# Side-chain swaps in a minibinder for a winged helix DNA-binding protein

The target is a winged helix DNA-binding protein from Halobacteria.

Target sequence: MGKIEEDASFVVRSRHRVRVLNVLSERNAIPAGIKNETGQEYSRITEALSSLEERGLVRLLVDEDTKRGRLYGVTDRGEDVYEYLRENGMM

Starting binder sequence: HPPPPKLSTREFKQILGSLQDNFNYLDNKLKAGIELTDNDKEIIDDMDGIVEYAEARVPPQHVPELERFMAAFEELKAQ

Folding the sequences together gives this model.
Amino acid sequence: MGKIEEDASFVVRSRHRVRVLNVLSERNAIPAGIKNETGQEYSRITEALSSLEERGLVRLLVDEDTKRGRLYGVTDRGEDVYEYLRENGMM
Amino acid sequence: HPPPPKLSTREFKQILGSLQDNFNYLDNKLKAGIELTDNDKEIIDDMDGIVEYAEARVPPQHVPELERFMAAFEELKAQ
Repeated sequence: MGKIEEDASFVVRSRHRVRVLNVLSERNAIPAGIKNETGQEYSRITEALSSLEERGLVRLLVDEDTKRGRLYGVTDRGEDVYEYLRENGMM
Repeated sequence: HPPPPKLSTREFKQILGSLQDNFNYLDNKLKAGIELTDNDKEIIDDMDGIVEYAEARVPPQHVPELERFMAAFEELKAQ
């Protein structure tokens, strides 16, 4: 199994990861904006963001040392995973 | 304290674009007469933080664009 396929499997094991990645693939967003779009619980959103960030699929666009302006975006690797998932009917 | 490094144009445009998207969401809601929720107020608080971050780091050529956004955002918050 290739690296892209492993990352795709990681994402689809959690509907929260799928939904968060889908939002961030369309636009950069703060967690409250993700909540508005998806209806997911805030704690599930922050868990998904943390796991996707650890895997290198999303990242903070502002200085992580600040507690304000938690703006996230998808990385190049995250975009590749998103496109793989869409092309293969996995999201 | 030395000032933080300036953002590149690409980085600034990414941040400003996100601010504009959130502004448009809030503005559309207010124009429709829909009351802002607690979650919407959290968006405003985060936007304040992103503006502060951007203001400290905006490249000189982009200052007028950021200032125009800030003026609009202050007007929105005053409603």

All structures and binding outcomes described here are computed, not measured.

## Round 1: isoleucine 50 to phenylalanine

Swapping the binder's isoleucine 50 to phenylalanine is predicted to weaken binding greatly. Ile50, in helix 2, rests against Gly69 in a target loop, whereas the variant has no reliable placement. Glycine lets a partner approach its backbone closely, perhaps leaving no room for a ring. The starting design remains the template, the best design so far and the basis for the next swap.

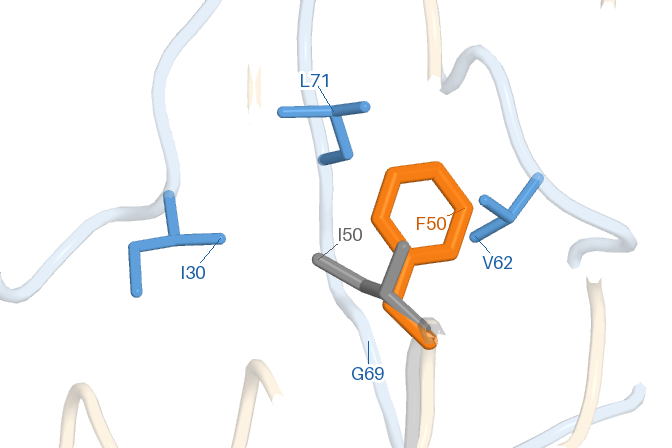
Isoleucine 50 (gray) to phenylalanine (orange), overlaid on the template's pose, with target Ile30, Val62, Gly69 and Leu71 in blue. Here and below, any dashes link polar atoms that lie close in one sampled model; the text goes by what most predictions agree on, which may be fewer bonds.

## Round 2: serine 18 to valine, isoleucine 50 to tyrosine

Versus the template, the Val18 and Tyr50 variant is predicted to be much the weaker binder. Ser18, in helix 1, originally meets target Leu71, and Ile50 meets target Gly69. No convincing complex emerges after the swaps. Another ring at 50 may be responsible, but the effects cannot be separated.

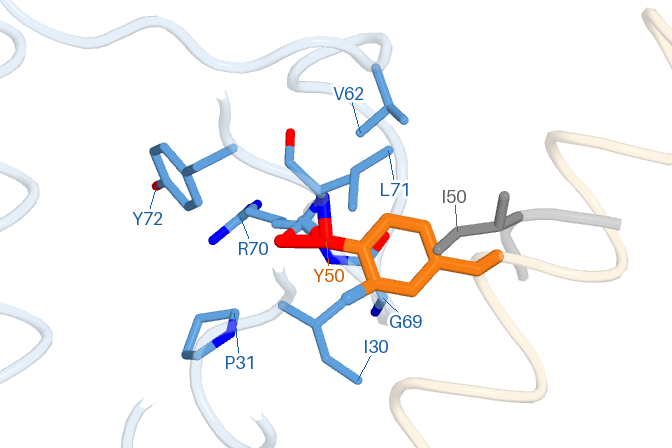
Isoleucine 50 to tyrosine, with target residues including Ile30, Val62, Gly69 and Leu71.

## Round 3: isoleucine 43 to tyrosine

The model suggests that changing isoleucine 43 to tyrosine leaves affinity lower than before. Ile43, in helix 2, lies against target Ile30 and Ala32. This small nonpolar patch may suit a compact side chain better than a phenol, though the variant's position is uncertain.

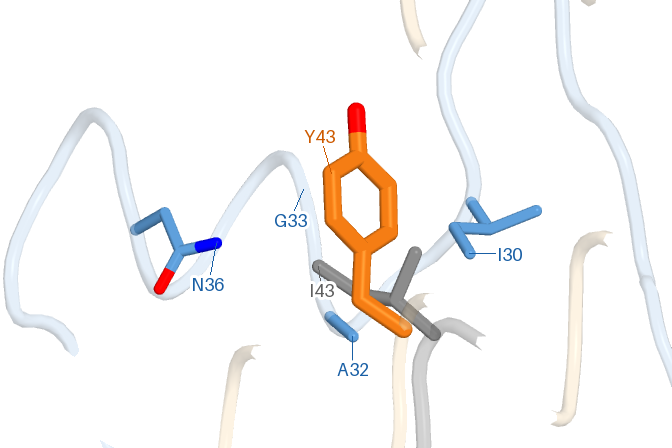
Isoleucine 43 to tyrosine, with target Ile30, Ala32, Gly33 and Asn36.

## Round 4: tyrosine 53 to lysine

Changing tyrosine 53 to lysine weakens predicted binding. The ring, in helix 2, covers target loop residues Val62 and Asp63. Lysine could in principle pair with the aspartate, but no dependable pose results, suggesting that charge is a poor substitute for the ring.

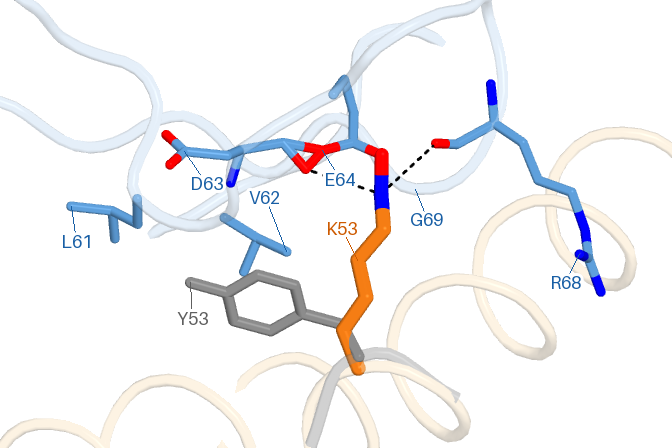
Tyrosine 53 to lysine, with target residues including Val62, Asp63 and Glu64.

## Round 5: glutamate 42 to leucine, isoleucine 50 to serine

Against the template, the Leu42 and Ser50 variant is expected to bind far more weakly. Binder Glu42 only grazes target Ala32 and Tyr42, while Ile50 sits against target Gly69. The variant cannot be placed with confidence. Lost nonpolar bulk at 50 is a plausible cause, although neither swap is tested alone.

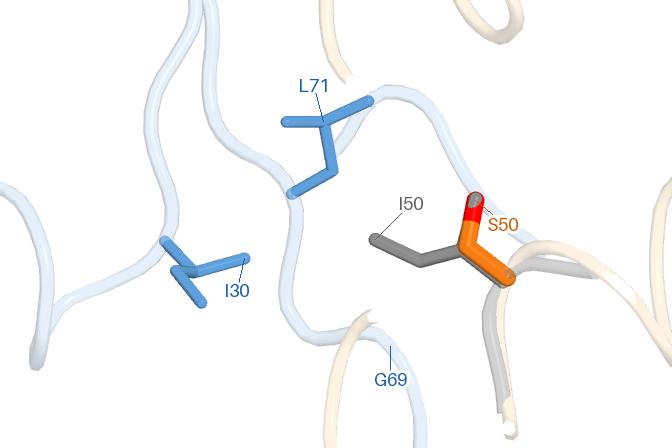
Isoleucine 50 to serine, overlaid on the template's pose, with target Ile30, Gly69 and Leu71.

## Round 6: isoleucine 43 to methionine

In the model, changing isoleucine 43 to methionine lowers affinity. The fit against target Ile30 and Ala32 gives way to an uncertain pose. Methionine is nonpolar too, so this result and the tyrosine one suggest a preference for isoleucine's short, branched shape.

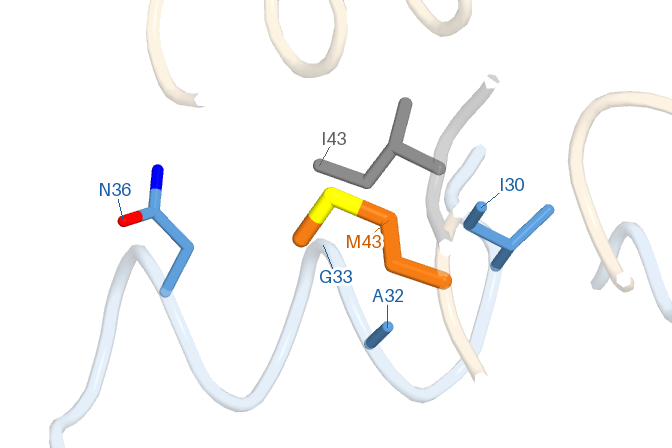
Isoleucine 43 to methionine, with target Ile30, Ala32, Gly33 and Asn36.

## Round 7: isoleucine 50 to leucine

Swapping isoleucine 50 to leucine greatly improves predicted binding. Both isomers contact target Gly69, but leucine branches farther from the backbone, which may let helix 2 settle differently. Binder Tyr53 gains a hydrogen bond to target Asp63, while binder Asn39 loses its bond to target Asn36 and binder Ile43 parts from target Ile30. The Leu50 variant becomes the template.

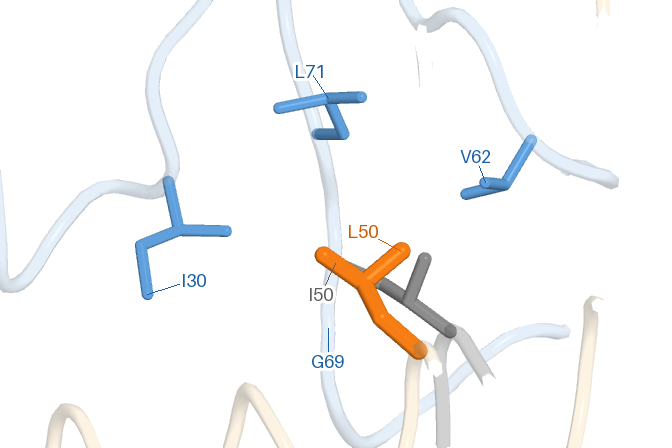
Isoleucine 50 to leucine, with target Ile30, Val62, Gly69 and Leu71.

## Round 8: asparagine 39 to glutamate

Versus the new template, the Glu39 variant is computed to be much the weaker binder. Asn39, in helix 2, hydrogen-bonds to the target's Ala32 backbone and Tyr42. Glutamate merely leans on that tyrosine, and the binder adopts a different pose. The longer, charged side chain cannot donate a hydrogen bond, which probably matters here.

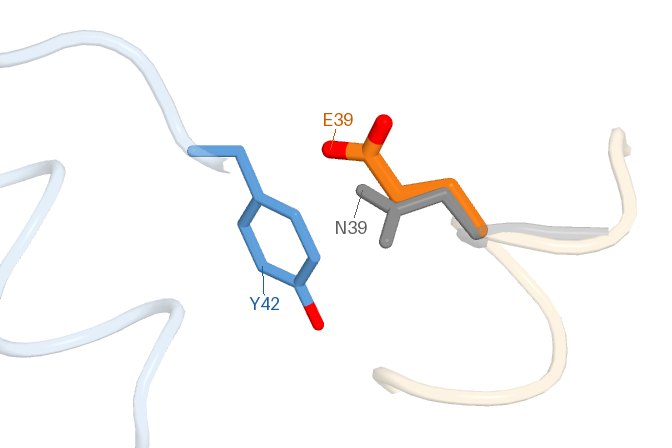
Asparagine 39 to glutamate, with target Tyr42 and the old binder overlaid on the new pose.

## Round 9: tyrosine 53 to leucine

The model suggests that changing tyrosine 53 to leucine leaves affinity far lower. Leucine still touches target Val62 but gives up tyrosine's packing and hydrogen bonds with target Asp63. Binder Arg57 also loses its salt bridge to that aspartate. Nonpolar contact alone seems insufficient for this loop.

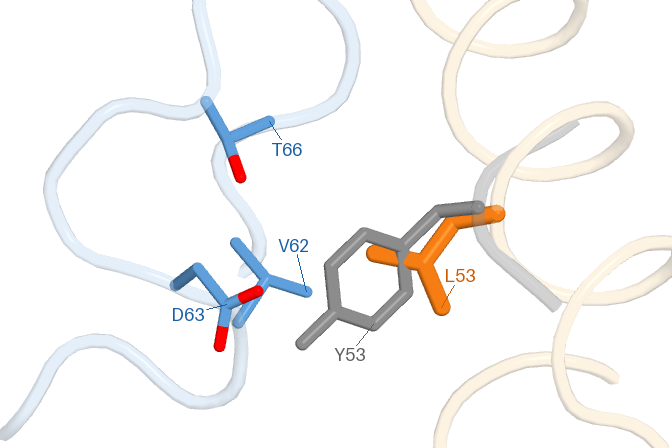
Tyrosine 53 to leucine, with target Val62, Asp63 and Thr66.

## Round 10: isoleucine 15 to leucine

Changing isoleucine 15 to leucine sharply weakens predicted binding. Ile15, in helix 1, only brushes target Val62 and Leu71, yet the variant has no trustworthy pose. Such light contacts do not explain so large a loss.

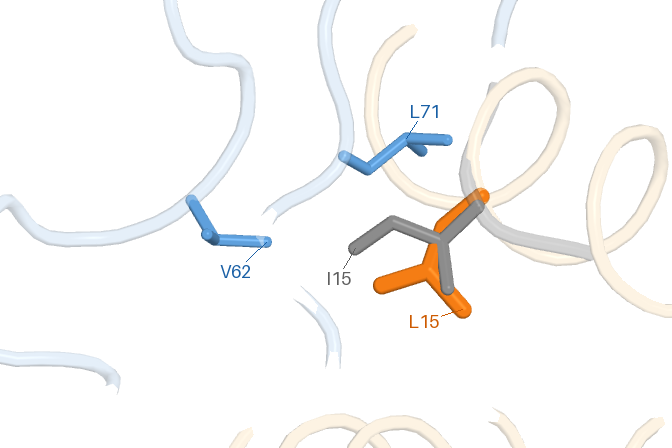
Isoleucine 15 to leucine, overlaid on the template's pose, with target Val62 and Leu71.

## Round 11: serine 18 to tyrosine, aspartate 21 to asparagine

Compared with the template, the Tyr18 and Asn21 variant is predicted to be the weaker binder. Tyrosine keeps serine's contact with target Leu71 and adds target Ala29 and Ile30, while position 21 loses a faint contact with target Arg27. Crowding or the lost negative charge could each outweigh the wider packing.

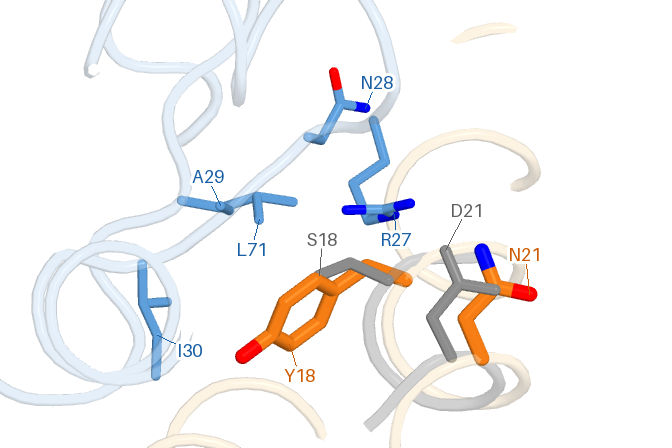
Serine 18 to tyrosine and aspartate 21 to asparagine, with target Arg27, Asn28, Ala29, Ile30 and Leu71.

## Round 12: asparagine 39 to serine

Modelled affinity ends up far lower when asparagine 39 changes to serine. No reliable complex remains. Serine can form hydrogen bonds but is probably too short to bridge the target's Ala32 backbone and Tyr42 as asparagine does.

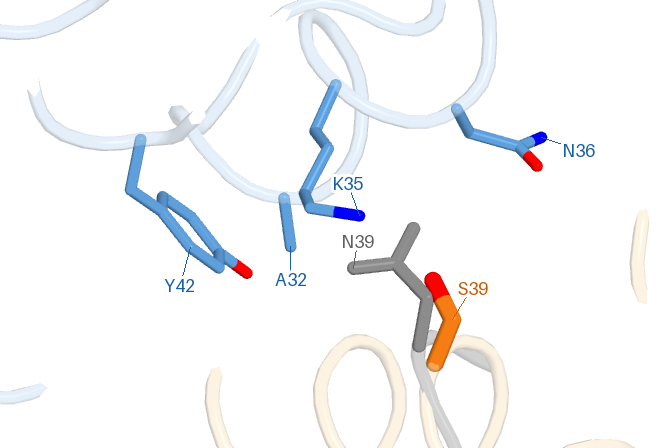
Asparagine 39 to serine, overlaid on the template's pose, with target Ala32, Lys35, Asn36 and Tyr42.

## Round 13: aspartate 48 to proline

Swapping aspartate 48 to proline has essentially no effect on predicted binding. Asp48 skims target Arg68, and proline makes no lasting contact. The salt bridge with that arginine passes from binder Asp45 to Asp46, which lets go of target Gly69. Binder Ile15 and Asn39 gain packing against target Leu71 and Asn36, respectively. Proline usually strains a helix, but gains and losses appear to balance. The template keeps Asp48.

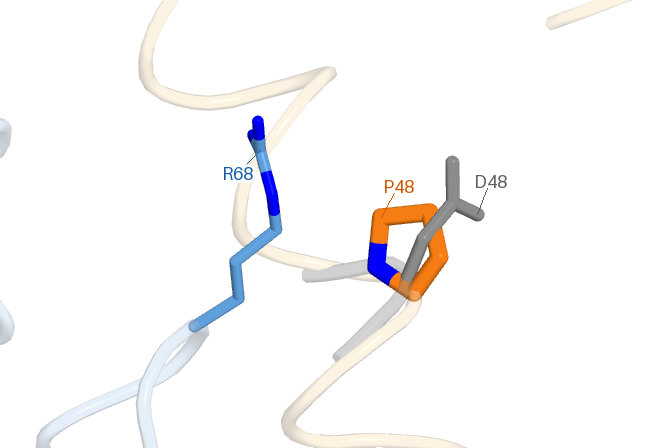
Aspartate 48 to proline, with target Arg68.

## Round 14: serine 18 to alanine

Versus the template, the Ala18 variant is predicted to be the stronger binder. Both residues nestle against Leu71 on a target strand, so the contacts alone do not explain the gain. Alanine favors helices and spares a hydroxyl from facing a nonpolar side chain, and either property could help. Ala18 joins the template.

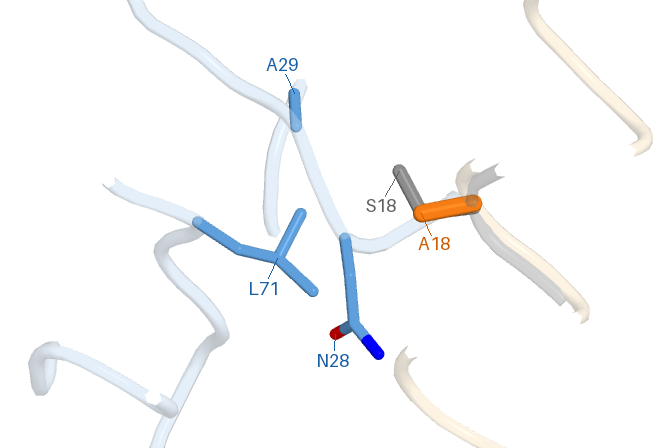
Serine 18 to alanine, with target Asn28, Ala29 and Leu71.

## Round 15: alanine 18 to leucine

The model suggests that changing alanine 18 to leucine leaves affinity much lower. Close packing against target Leu71 becomes glancing contact with it and with target Asn28, Ala29 and Ile30. Binder Glu42 and Tyr53 lose their hydrogen bonds to target Tyr42 and Asp63, although binder Asn39 and Asp45 gain packing against target Lys35 and Arg68. Bulk here may push the binder out of register.

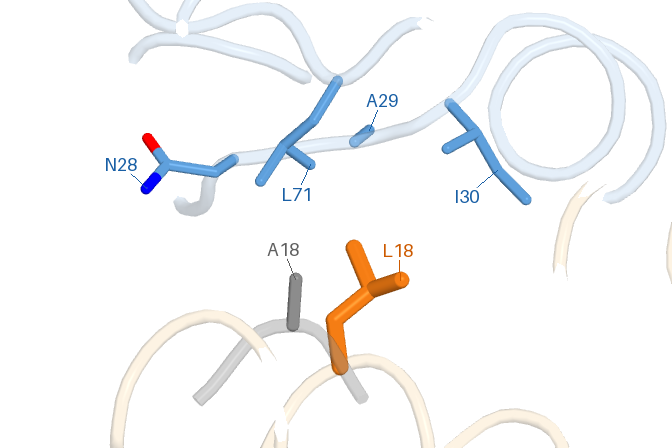
Alanine 18 to leucine, with target Asn28, Ala29, Ile30 and Leu71.

## Round 16: asparagine 22 to glutamine, tyrosine 53 to histidine

Introducing Gln22 and His53 together weakens computed binding. Position 22 trades a marginal contact with target Ile30 for another with target Gly33. Histidine retains target Val62 but loses tyrosine's hold on target Asp63. The resemblance to Leu53 implicates the shorter ring without isolating it.

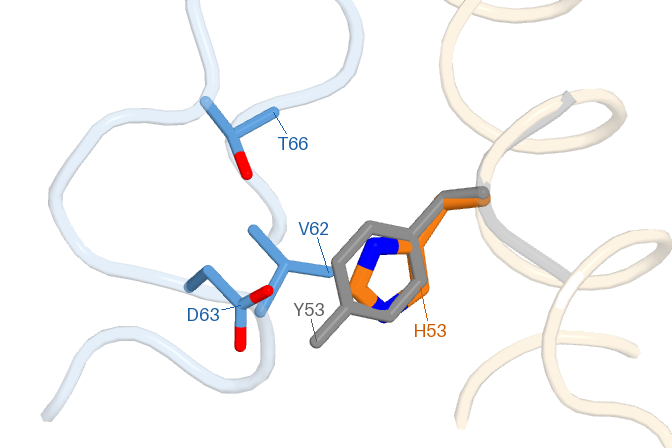
Tyrosine 53 to histidine, with target Val62, Asp63 and Thr66.

## Round 17: aspartate 46 to tyrosine, arginine 57 to tyrosine

Against the template, the Tyr46 and Tyr57 variant is expected to be a far weaker binder. In helix 2, Asp46 touches target Ile30 and Gly69 and hydrogen-bonds to the glycine's backbone, while Arg57 forms a salt bridge with target Asp63. The variant finds no clear placement, and losing either polar link could contribute.

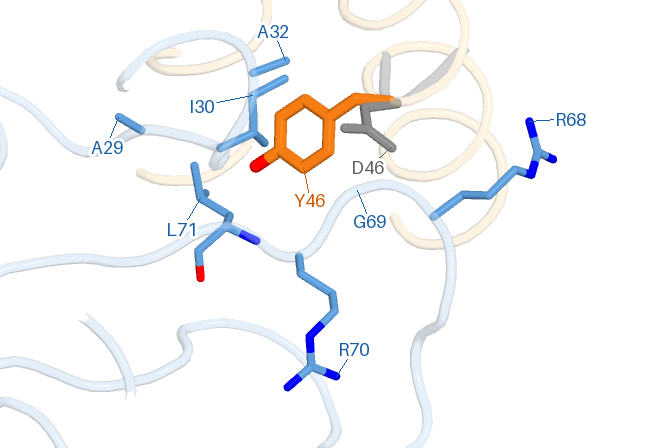
Aspartate 46 to tyrosine, overlaid on the template's pose, with target residues including Ile30, Arg68 and Gly69.

## Round 18: asparagine 22 to threonine, aspartate 46 to phenylalanine

In the model, Thr22 and Phe46 together leave affinity lower than before. Position 22 loses its slight contact with target Ile30. Phe46 spreads over target Ile30, Ala32 and Arg68 but lacks aspartate's hydrogen bond to target Gly69. Binder Ile15 and Ala18 gain contact with target Leu71 and Asn28. The extra packing may not repay the lost bond, though threonine could share the blame.

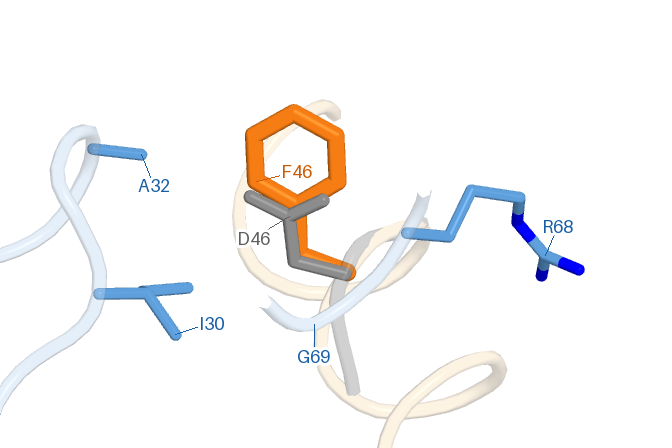
Aspartate 46 to phenylalanine, with target Ile30, Ala32, Arg68 and Gly69.

## Round 19: glutamate 11 to arginine, glutamate 42 to aspartate

Introducing Arg11 and Asp42 together improves predicted binding. Glu11, in helix 1, has no steady partner, whereas arginine lies along target Leu61 and hydrogen-bonds to its backbone, despite the nearby positive charge of target Arg59. The shorter Asp42 keeps glutamate's hydrogen bond to target Tyr42 but not its packing. Binder Asn39 and Ile43 now press against target Asn36, with Asn39 also bonding to its backbone. Neither swap can be credited alone, and both are kept.

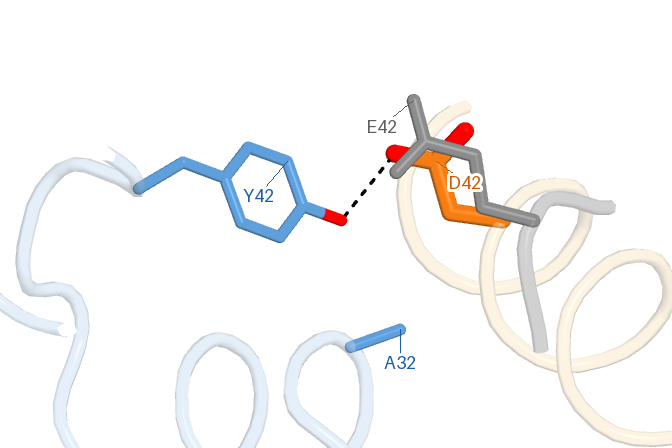
Glutamate 42 to aspartate, with target Ala32 and Tyr42.

## The resulting design and what the target favors

The best design carries Arg11, Ala18, Asp42 and Leu50. It is predicted to bind far better than the starting design, and its interface is modelled with confidence.

Final binder sequence: HPPPPKLSTRRFKQILGALQDNFNYLDNKLKAGIELTDNDKDIIDDMDGLVEYAEARVPPQHVPELERFMAAFEELKAQ

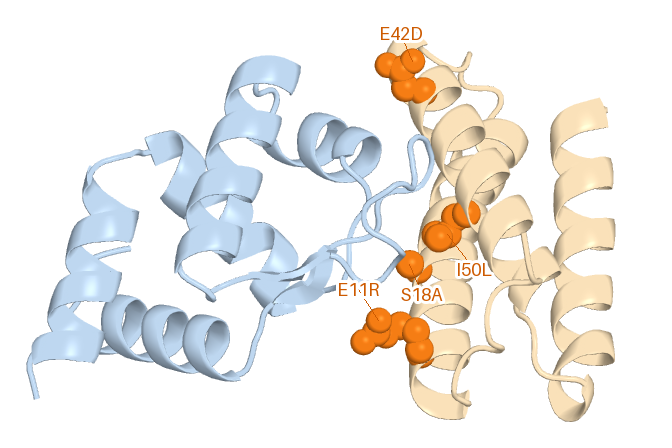
The final complex, with the target pale blue, the binder pale orange and side chains that differ from the start as orange spheres.

The predictions favor a helix 2 that combines compact nonpolar side chains with well-placed polar ones. Leucine suits position 50, against target Gly69 and Leu71, and isoleucine suits 43, against target Ala32 and Asn36. Binder Asn39 bonds to the target backbone at Ala32 and Asn36, and binder Asp46 does so at Ala32 and Gly69. Binder Tyr53 covers target Val62 and joins binder Arg57 in holding target Asp63, while binder Asp45 pairs with target Arg68.

On helix 1, they favor isoleucine at 15 and a small alanine at 18, both against target Leu71. Binder Tyr25, never varied, bonds to target Asn36. Arginine at 11 and aspartate at 42 are supported only as a pair.

The predictions argue against rings at 43 and 50, bulk at 18, glutamate or serine at 39, and replacing Tyr53. Rings at 46 also look unfavorable, though they appear only in double swaps. Wider contact at the expense of hydrogen bonds fares poorly, and even isomers are not interchangeable: leucine is strongly favored at 50, and isoleucine at 15.